Biochemist: What is the target, and where is the site?

Structural biologist: It is DddL, a putative dimethylsulfoniopropionate lyase from Cereibacter sphaeroides. The site combines a helical surface with neighboring loops and strands.

Biochemist: The target sequence is: MHSLSERVEQLRLNDCPDWLYLLHEFDALYRQGSDGGSRPIRTHRKRVRDSLALIVEANPAVNDRPPEVKPVTAHLGRALDLGERGAVQGMSRALARVAGRLTWEYGYEKVPKALARKYAYCEILGPRGPICAERLILGFVLFAPSTTYPQHSHKDIEESYISVAGAWSENDAAVHAPGSLILNRPGLEHRITTGDLSPCLLAYAWTGSEERLNQPGMKLSSPRKARIEKGI

The starting antibody Fv is: VH: EVQLVQSGAEVKKPGESLKISCKASGYSFTSYWINWVRQMPGKGLEWMGRIYPGDSDTNYAGKFKDQVTISADKSISTAYLQWSSLKASDTAMYYCARLYDYTGYFDYWGQGTLVTVSS VL: DIQMTQSPSSLSASVGDRVTITCRASQDISYYLNWYQQKPGKAPKLLIYDASNLETGVPSRFSGSGSGTDFTFTISSLQPEDIATYYCQQYDNLPLTFGQGTKVEIK

Structural biologist: Numbering runs sequentially along each chain, with no antibody scheme. All structures and shifts in binding here come from computation, not measurement.

Biochemist: The first candidate is heavy Y102→S/T103→W with light L94→Y. What do the original residues touch?

Structural biologist: The starting Fv has no reliable placement, so no contacts can be assigned. The candidate is predicted to be neutral, just as poor and just as uncertainly placed. The start remains our baseline.

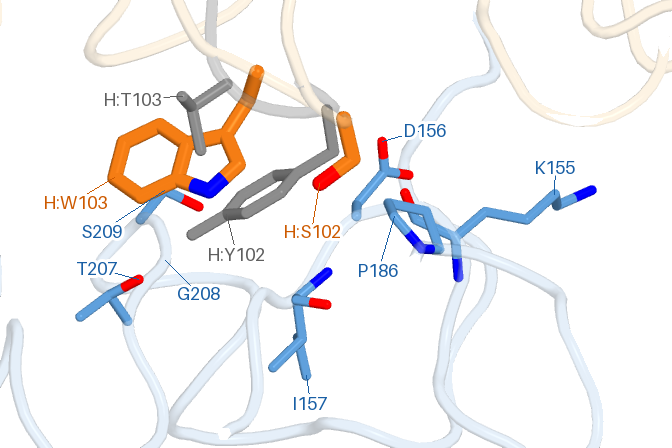
Heavy Y102→S/T103→W near target D156, I157 and T207, with the old binder laid onto the new pose, old side chains gray, new ones orange and target residues blue. The close-ups each come from a single predicted structure, whose polar contacts are dashed; a bond that most other predictions lack is treated as absent in the text.

Biochemist: What about heavy T103→S with light Y31→R/D92→E?

Structural biologist: These mutations are expected neither to help nor to hurt. The Fv still finds no definite position.

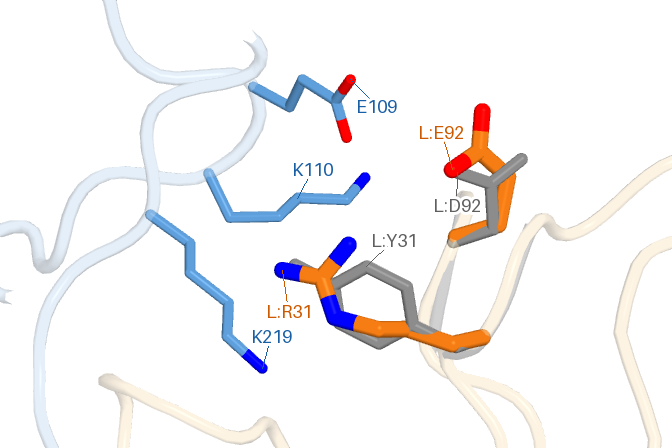
Light Y31→R/D92→E with target E109, K110 and K219, the old binder laid onto the new pose.

Biochemist: And heavy T103→G with light Y31→N?

Structural biologist: That is computed to be neutral too, with no trustworthy interface to interpret.

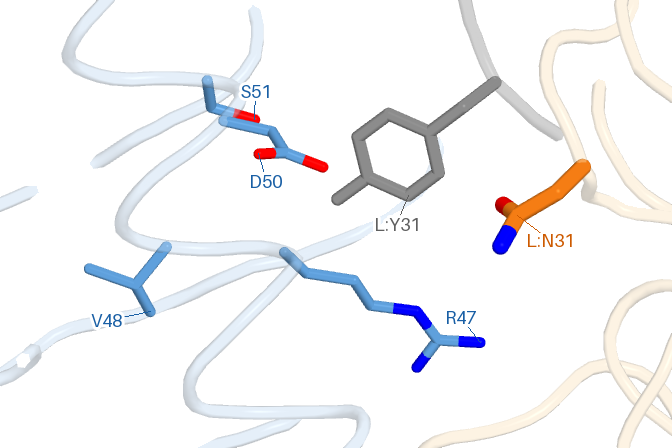
Light Y31→N with target R47, V48, D50 and S51.

Biochemist: Suppose light Y31→N comes with heavy T103→S/Y105→W?

Structural biologist: Predicted binding stays equally poor, and the placement unresolved.

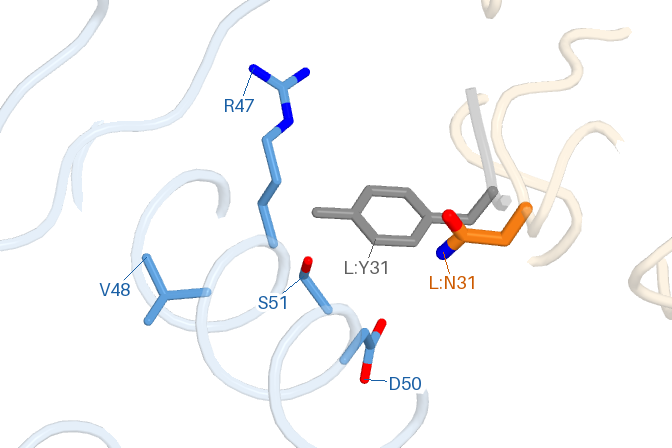
Light Y31→N beside target R47, V48, D50 and S51.

Biochemist: How does heavy T103→S with light Y31→W/N53→R fare?

Structural biologist: It is expected to make no difference. No convincing arrangement emerges, and the baseline is still the start.

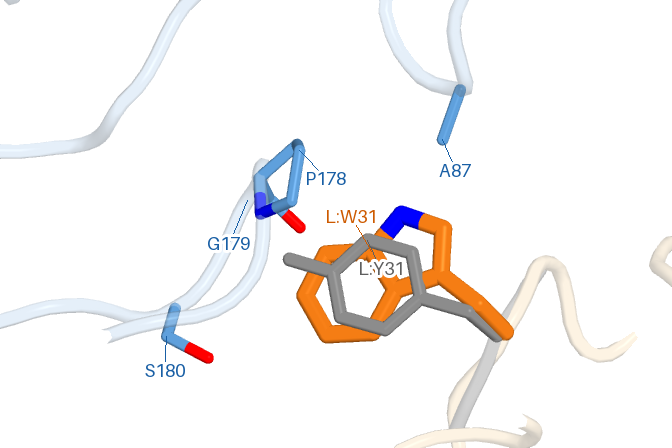
Light Y31→W with target A87, P178, G179 and S180, the old binder laid onto the new pose.

Biochemist: Next is heavy Y102→S/T103→W with light L94→R/L96→Y.

Structural biologist: This is predicted to be highly advantageous and becomes the baseline. Heavy S102 hydrogen-bonds to the backbone of target H154 and I157. Heavy W103 lies against target D156, I157 and T207 through S209, bonding to the T207 backbone. Light R94 only grazes target E211, and light Y96 has no lasting contact.

The heavy pair looks like an anchor, yet it achieves nothing in the first candidate. The light mutations therefore seem to matter too, though their sparse contacts don't explain how.

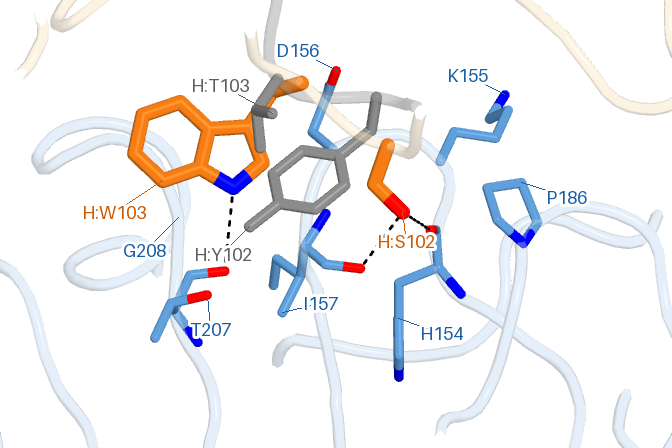
Heavy Y102→S/T103→W with target H154, D156, I157 and T207.

Biochemist: From there, what does light Y31→N/Y96→W do?

Structural biologist: Light Y31 rests on target R47, D50, S51 and L54, hydrogen-bonding to S51 and the R47 backbone; light Y96 has no steady partner. The pair is expected to hurt badly, so the baseline stands. The Fv loses its defined placement, perhaps because asparagine is too short to cover the helix as tyrosine does, though this candidate cannot separate the mutations.

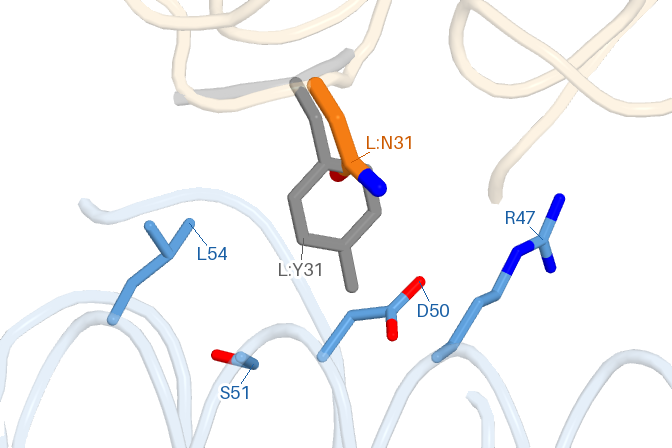
Light Y31→N with target R47, D50, S51 and L54.

Biochemist: And heavy Y100→W with light S30→W?

Structural biologist: Heavy Y100 just brushes target P40, while light S30 sits against target R135. The combination is computed to be strongly favorable and is carried forward. Heavy W100 meets target P40 and T43, and light W30 spreads across target S51, L54, I55 and R135. Burying more nonpolar surface plausibly outweighs the hydrogen bonds that heavy W33 and S102 lose to the target backbone, but neither tryptophan can be credited alone.

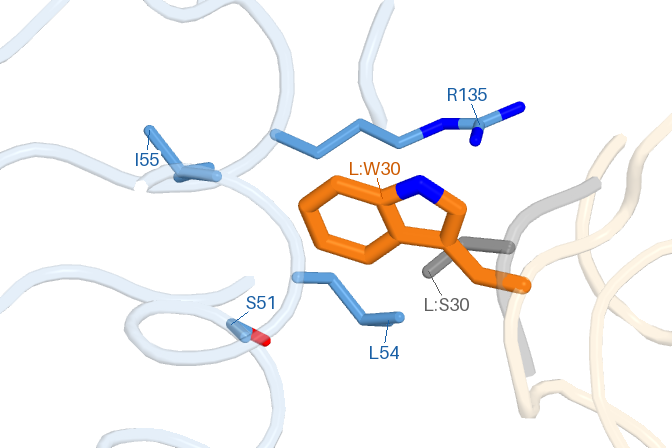
Light S30→W with target S51, L54, I55 and R135.

Biochemist: What of heavy S102→N with light W30→S?

Structural biologist: Heavy S102 now leans on target D156 and P186, and light W30 covers that helical patch. This candidate is predicted to be severely damaging and is dropped. Heavy N102 bonds to the target H154 backbone, but light S30 keeps only target R135. Uncovering the hydrophobic L54 and I55 on the target is the likelier cost.

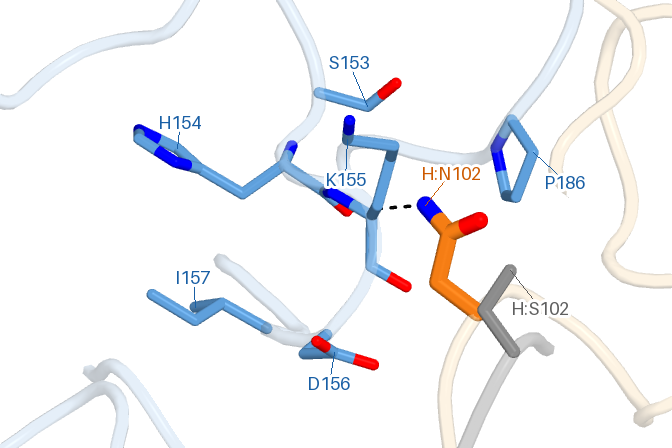
Heavy S102→N with target H154, K155, D156 and P186.

Biochemist: Then consider heavy W100→Y/S102→N with light W30→Y/N53→R.

Structural biologist: Heavy S102 and light W30 begin as just described, with heavy W100 on target P40 and T43, and light N53 on target K46. The set is expected to help slightly, making it the new baseline.

Light Y30 retains target L54, I55 and R135, and light R53 stays on target K46. Heavy Y100 makes only glancing contacts. Heavy N102 hydrogen-bonds to the target backbone at H154 and I157, and through its own backbone at D156. The small gain can't be assigned, but it suggests that the previous candidate suffers from losing the ring at light 30 rather than from its asparagine.

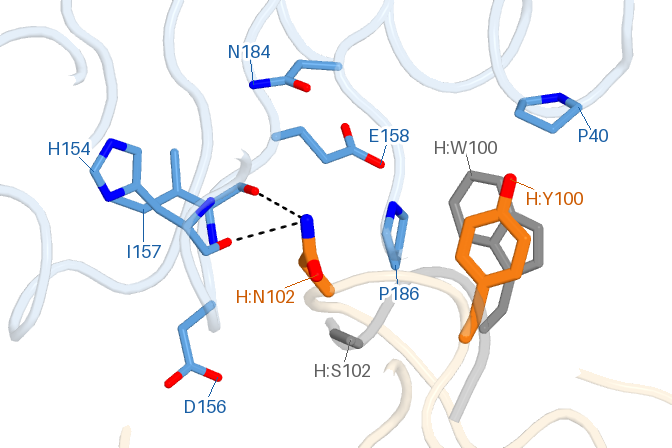
Heavy W100→Y/S102→N with target P40, H154, D156, I157 and P186.

Biochemist: What happens with heavy D101→S/N102→Q?

Structural biologist: Heavy D101 forms a salt bridge with target R185 and touches P186, although it sits near the like-charged target E158. Heavy N102 holds those backbone bonds. Replacing both is computed to be very unfavorable, leaving the baseline unchanged. Heavy S101 bonds to target E158 but cannot form the bridge, and heavy Q102 lies along the loop without the hydrogen bonds. Glutamine's extra methylene may misplace its amide, and either loss could contribute.

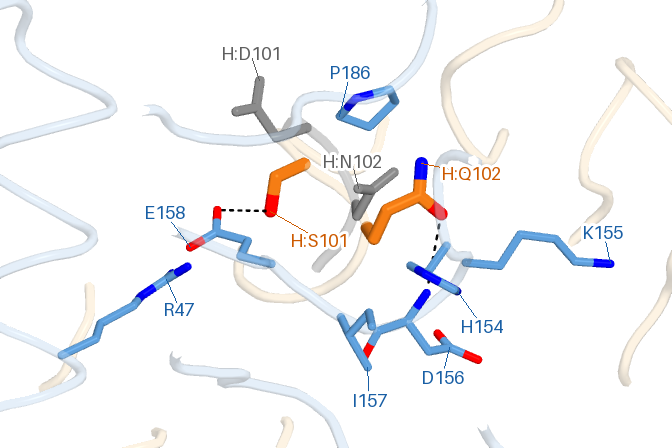
Heavy D101→S/N102→Q with target H154, D156, I157, E158 and P186.

Biochemist: Further along CDR-H3, what about heavy G104→S/Y105→H?

Structural biologist: Heavy G104 skims target R47, and heavy Y105 hydrogen-bonds to target R39. The mutations are predicted to be tolerated, without gain, and aren't kept. Heavy S104 bonds to target R47, while heavy H105 gives up the R39 bond. Contacts with target K155 grow, but the heavy D101 salt bridge goes, so the exchanges probably cancel.

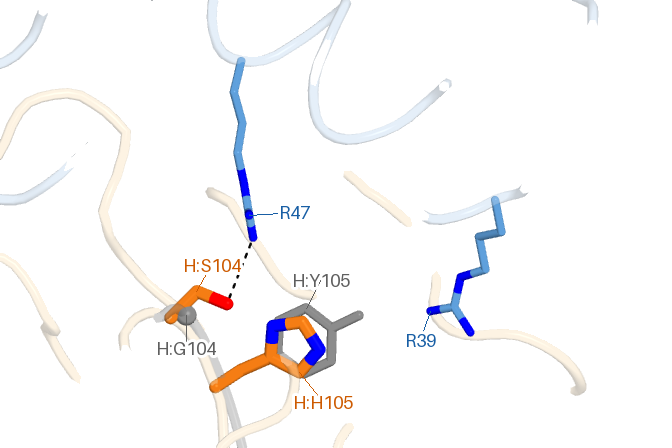
Heavy G104→S/Y105→H with target R39 and R47.

Biochemist: And heavy Y100→W with light S52→D?

Structural biologist: Heavy Y100 lightly touches target R39, P40, T43 and E158; light S52 has no regular partner. The result is computed to be about neutral, and the baseline holds. Heavy W100 settles against target P40 and R185, and light D52 pairs with target K46. Meanwhile heavy D101 trades target R185 for R47, and heavy N102 loses its bond to target H154. The added contacts seem to be offset by this rearrangement.

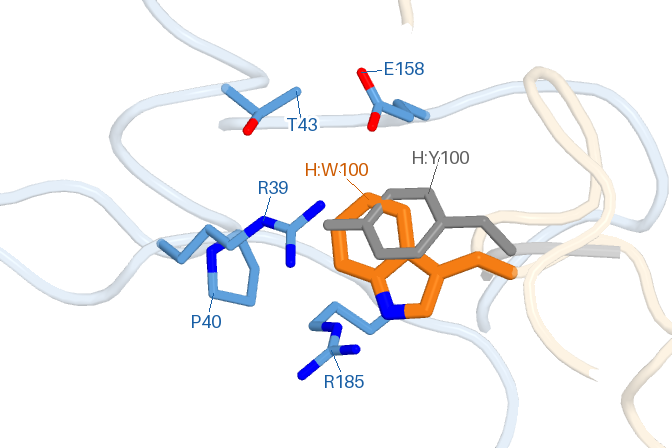
Heavy Y100→W with target R39, P40, T43, E158 and R185.

Biochemist: How about heavy W33→N with light R53→D?

Structural biologist: Heavy W33, in CDR-H1, lies against target K155 and D156, and light R53 against target K46. This change is expected to hurt greatly and is set aside. Light D53 gains a salt bridge to target K46, and heavy N33 bonds to the target K155 backbone. However, heavy N102 loses its backbone bond to target D156, and heavy W103 loses its hold on target D156 and R47. The ring of heavy W33 may brace CDR-H3, although its effect isn't isolated.

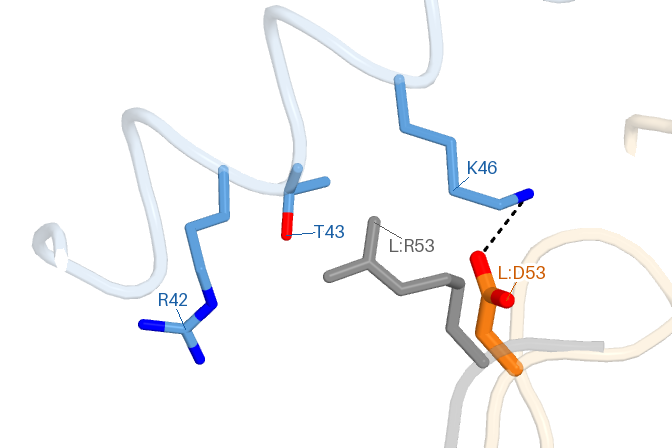
Light R53→D with target R42, T43 and K46.

Biochemist: What does light Y96→W do alone?

Structural biologist: Light Y96 scarcely reaches target D156. Tryptophan is predicted to be tolerated, with little change, and isn't adopted. It makes no persistent target contact. That points to light Y31→N as the cause of the earlier collapse, though the baseline differs.

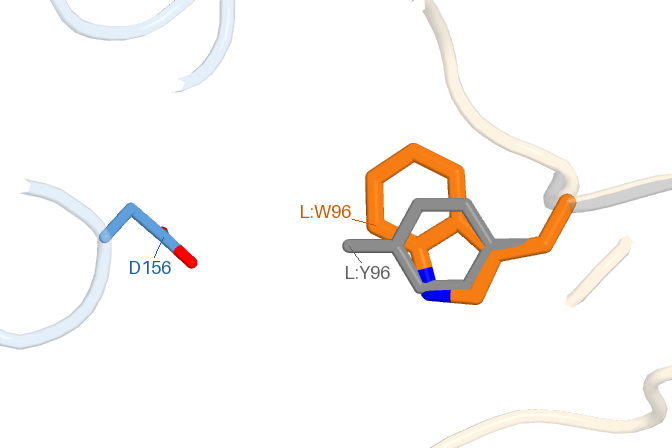
Light Y96→W with target D156.

Biochemist: Which design comes out best overall?

Structural biologist: The tenth candidate, which differs from the start by heavy Y102→N/T103→W and light S30→Y/N53→R/L94→R/L96→Y. Its predicted binding is far better, and its modelled interface is well defined.

Its sequence is: VH: EVQLVQSGAEVKKPGESLKISCKASGYSFTSYWINWVRQMPGKGLEWMGRIYPGDSDTNYAGKFKDQVTISADKSISTAYLQWSSLKASDTAMYYCARLYDNWGYFDYWGQGTLVTVSS VL: DIQMTQSPSSLSASVGDRVTITCRASQDIYYYLNWYQQKPGKAPKLLIYDASRLETGVPSRFSGSGSGTDFTFTISSLQPEDIATYYCQQYDNRPYTFGQGTKVEIK

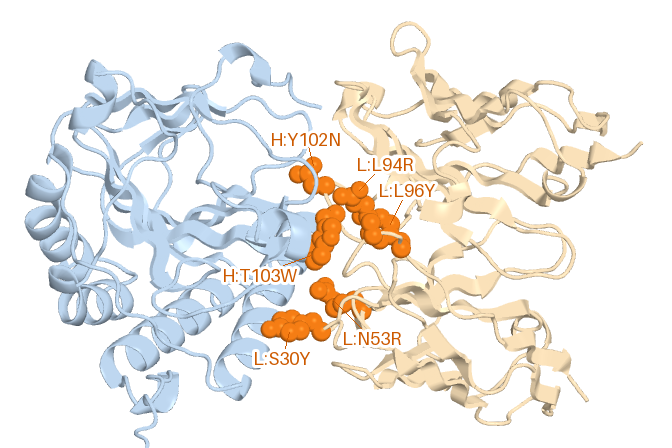
The final complex, with the target pale blue, the binder pale orange and side chains that differ from the start as orange spheres.

Biochemist: So what does this target want from a binder?

Structural biologist: The predictions favor aromatic cover on the target helix around S51, L54 and I55, from tyrosine or tryptophan at light 30 and tyrosine at light 31. Around target D156, they favor tryptophans at heavy 33 and 103, with a short polar residue, serine or asparagine, at heavy 102.

Complementary charges surround these patches in the model. Heavy D55 and D57 meet target K155, heavy R50 meets target D156, and heavy D101 meets target R185. Light D50, E55, D92 and R94 pair with target R47, R39, R135 and E211, respectively.

Heavy 100, 104 and 105 and light 52 and 96 appear more permissive. The predictions argue against shrinking the rings at light 30, light 31 or heavy 33, and against removing the heavy 101 charge while lengthening heavy 102, though each warning rests on combined mutations. An extra salt bridge to target K46 is not expected to make up for lost aromatic packing.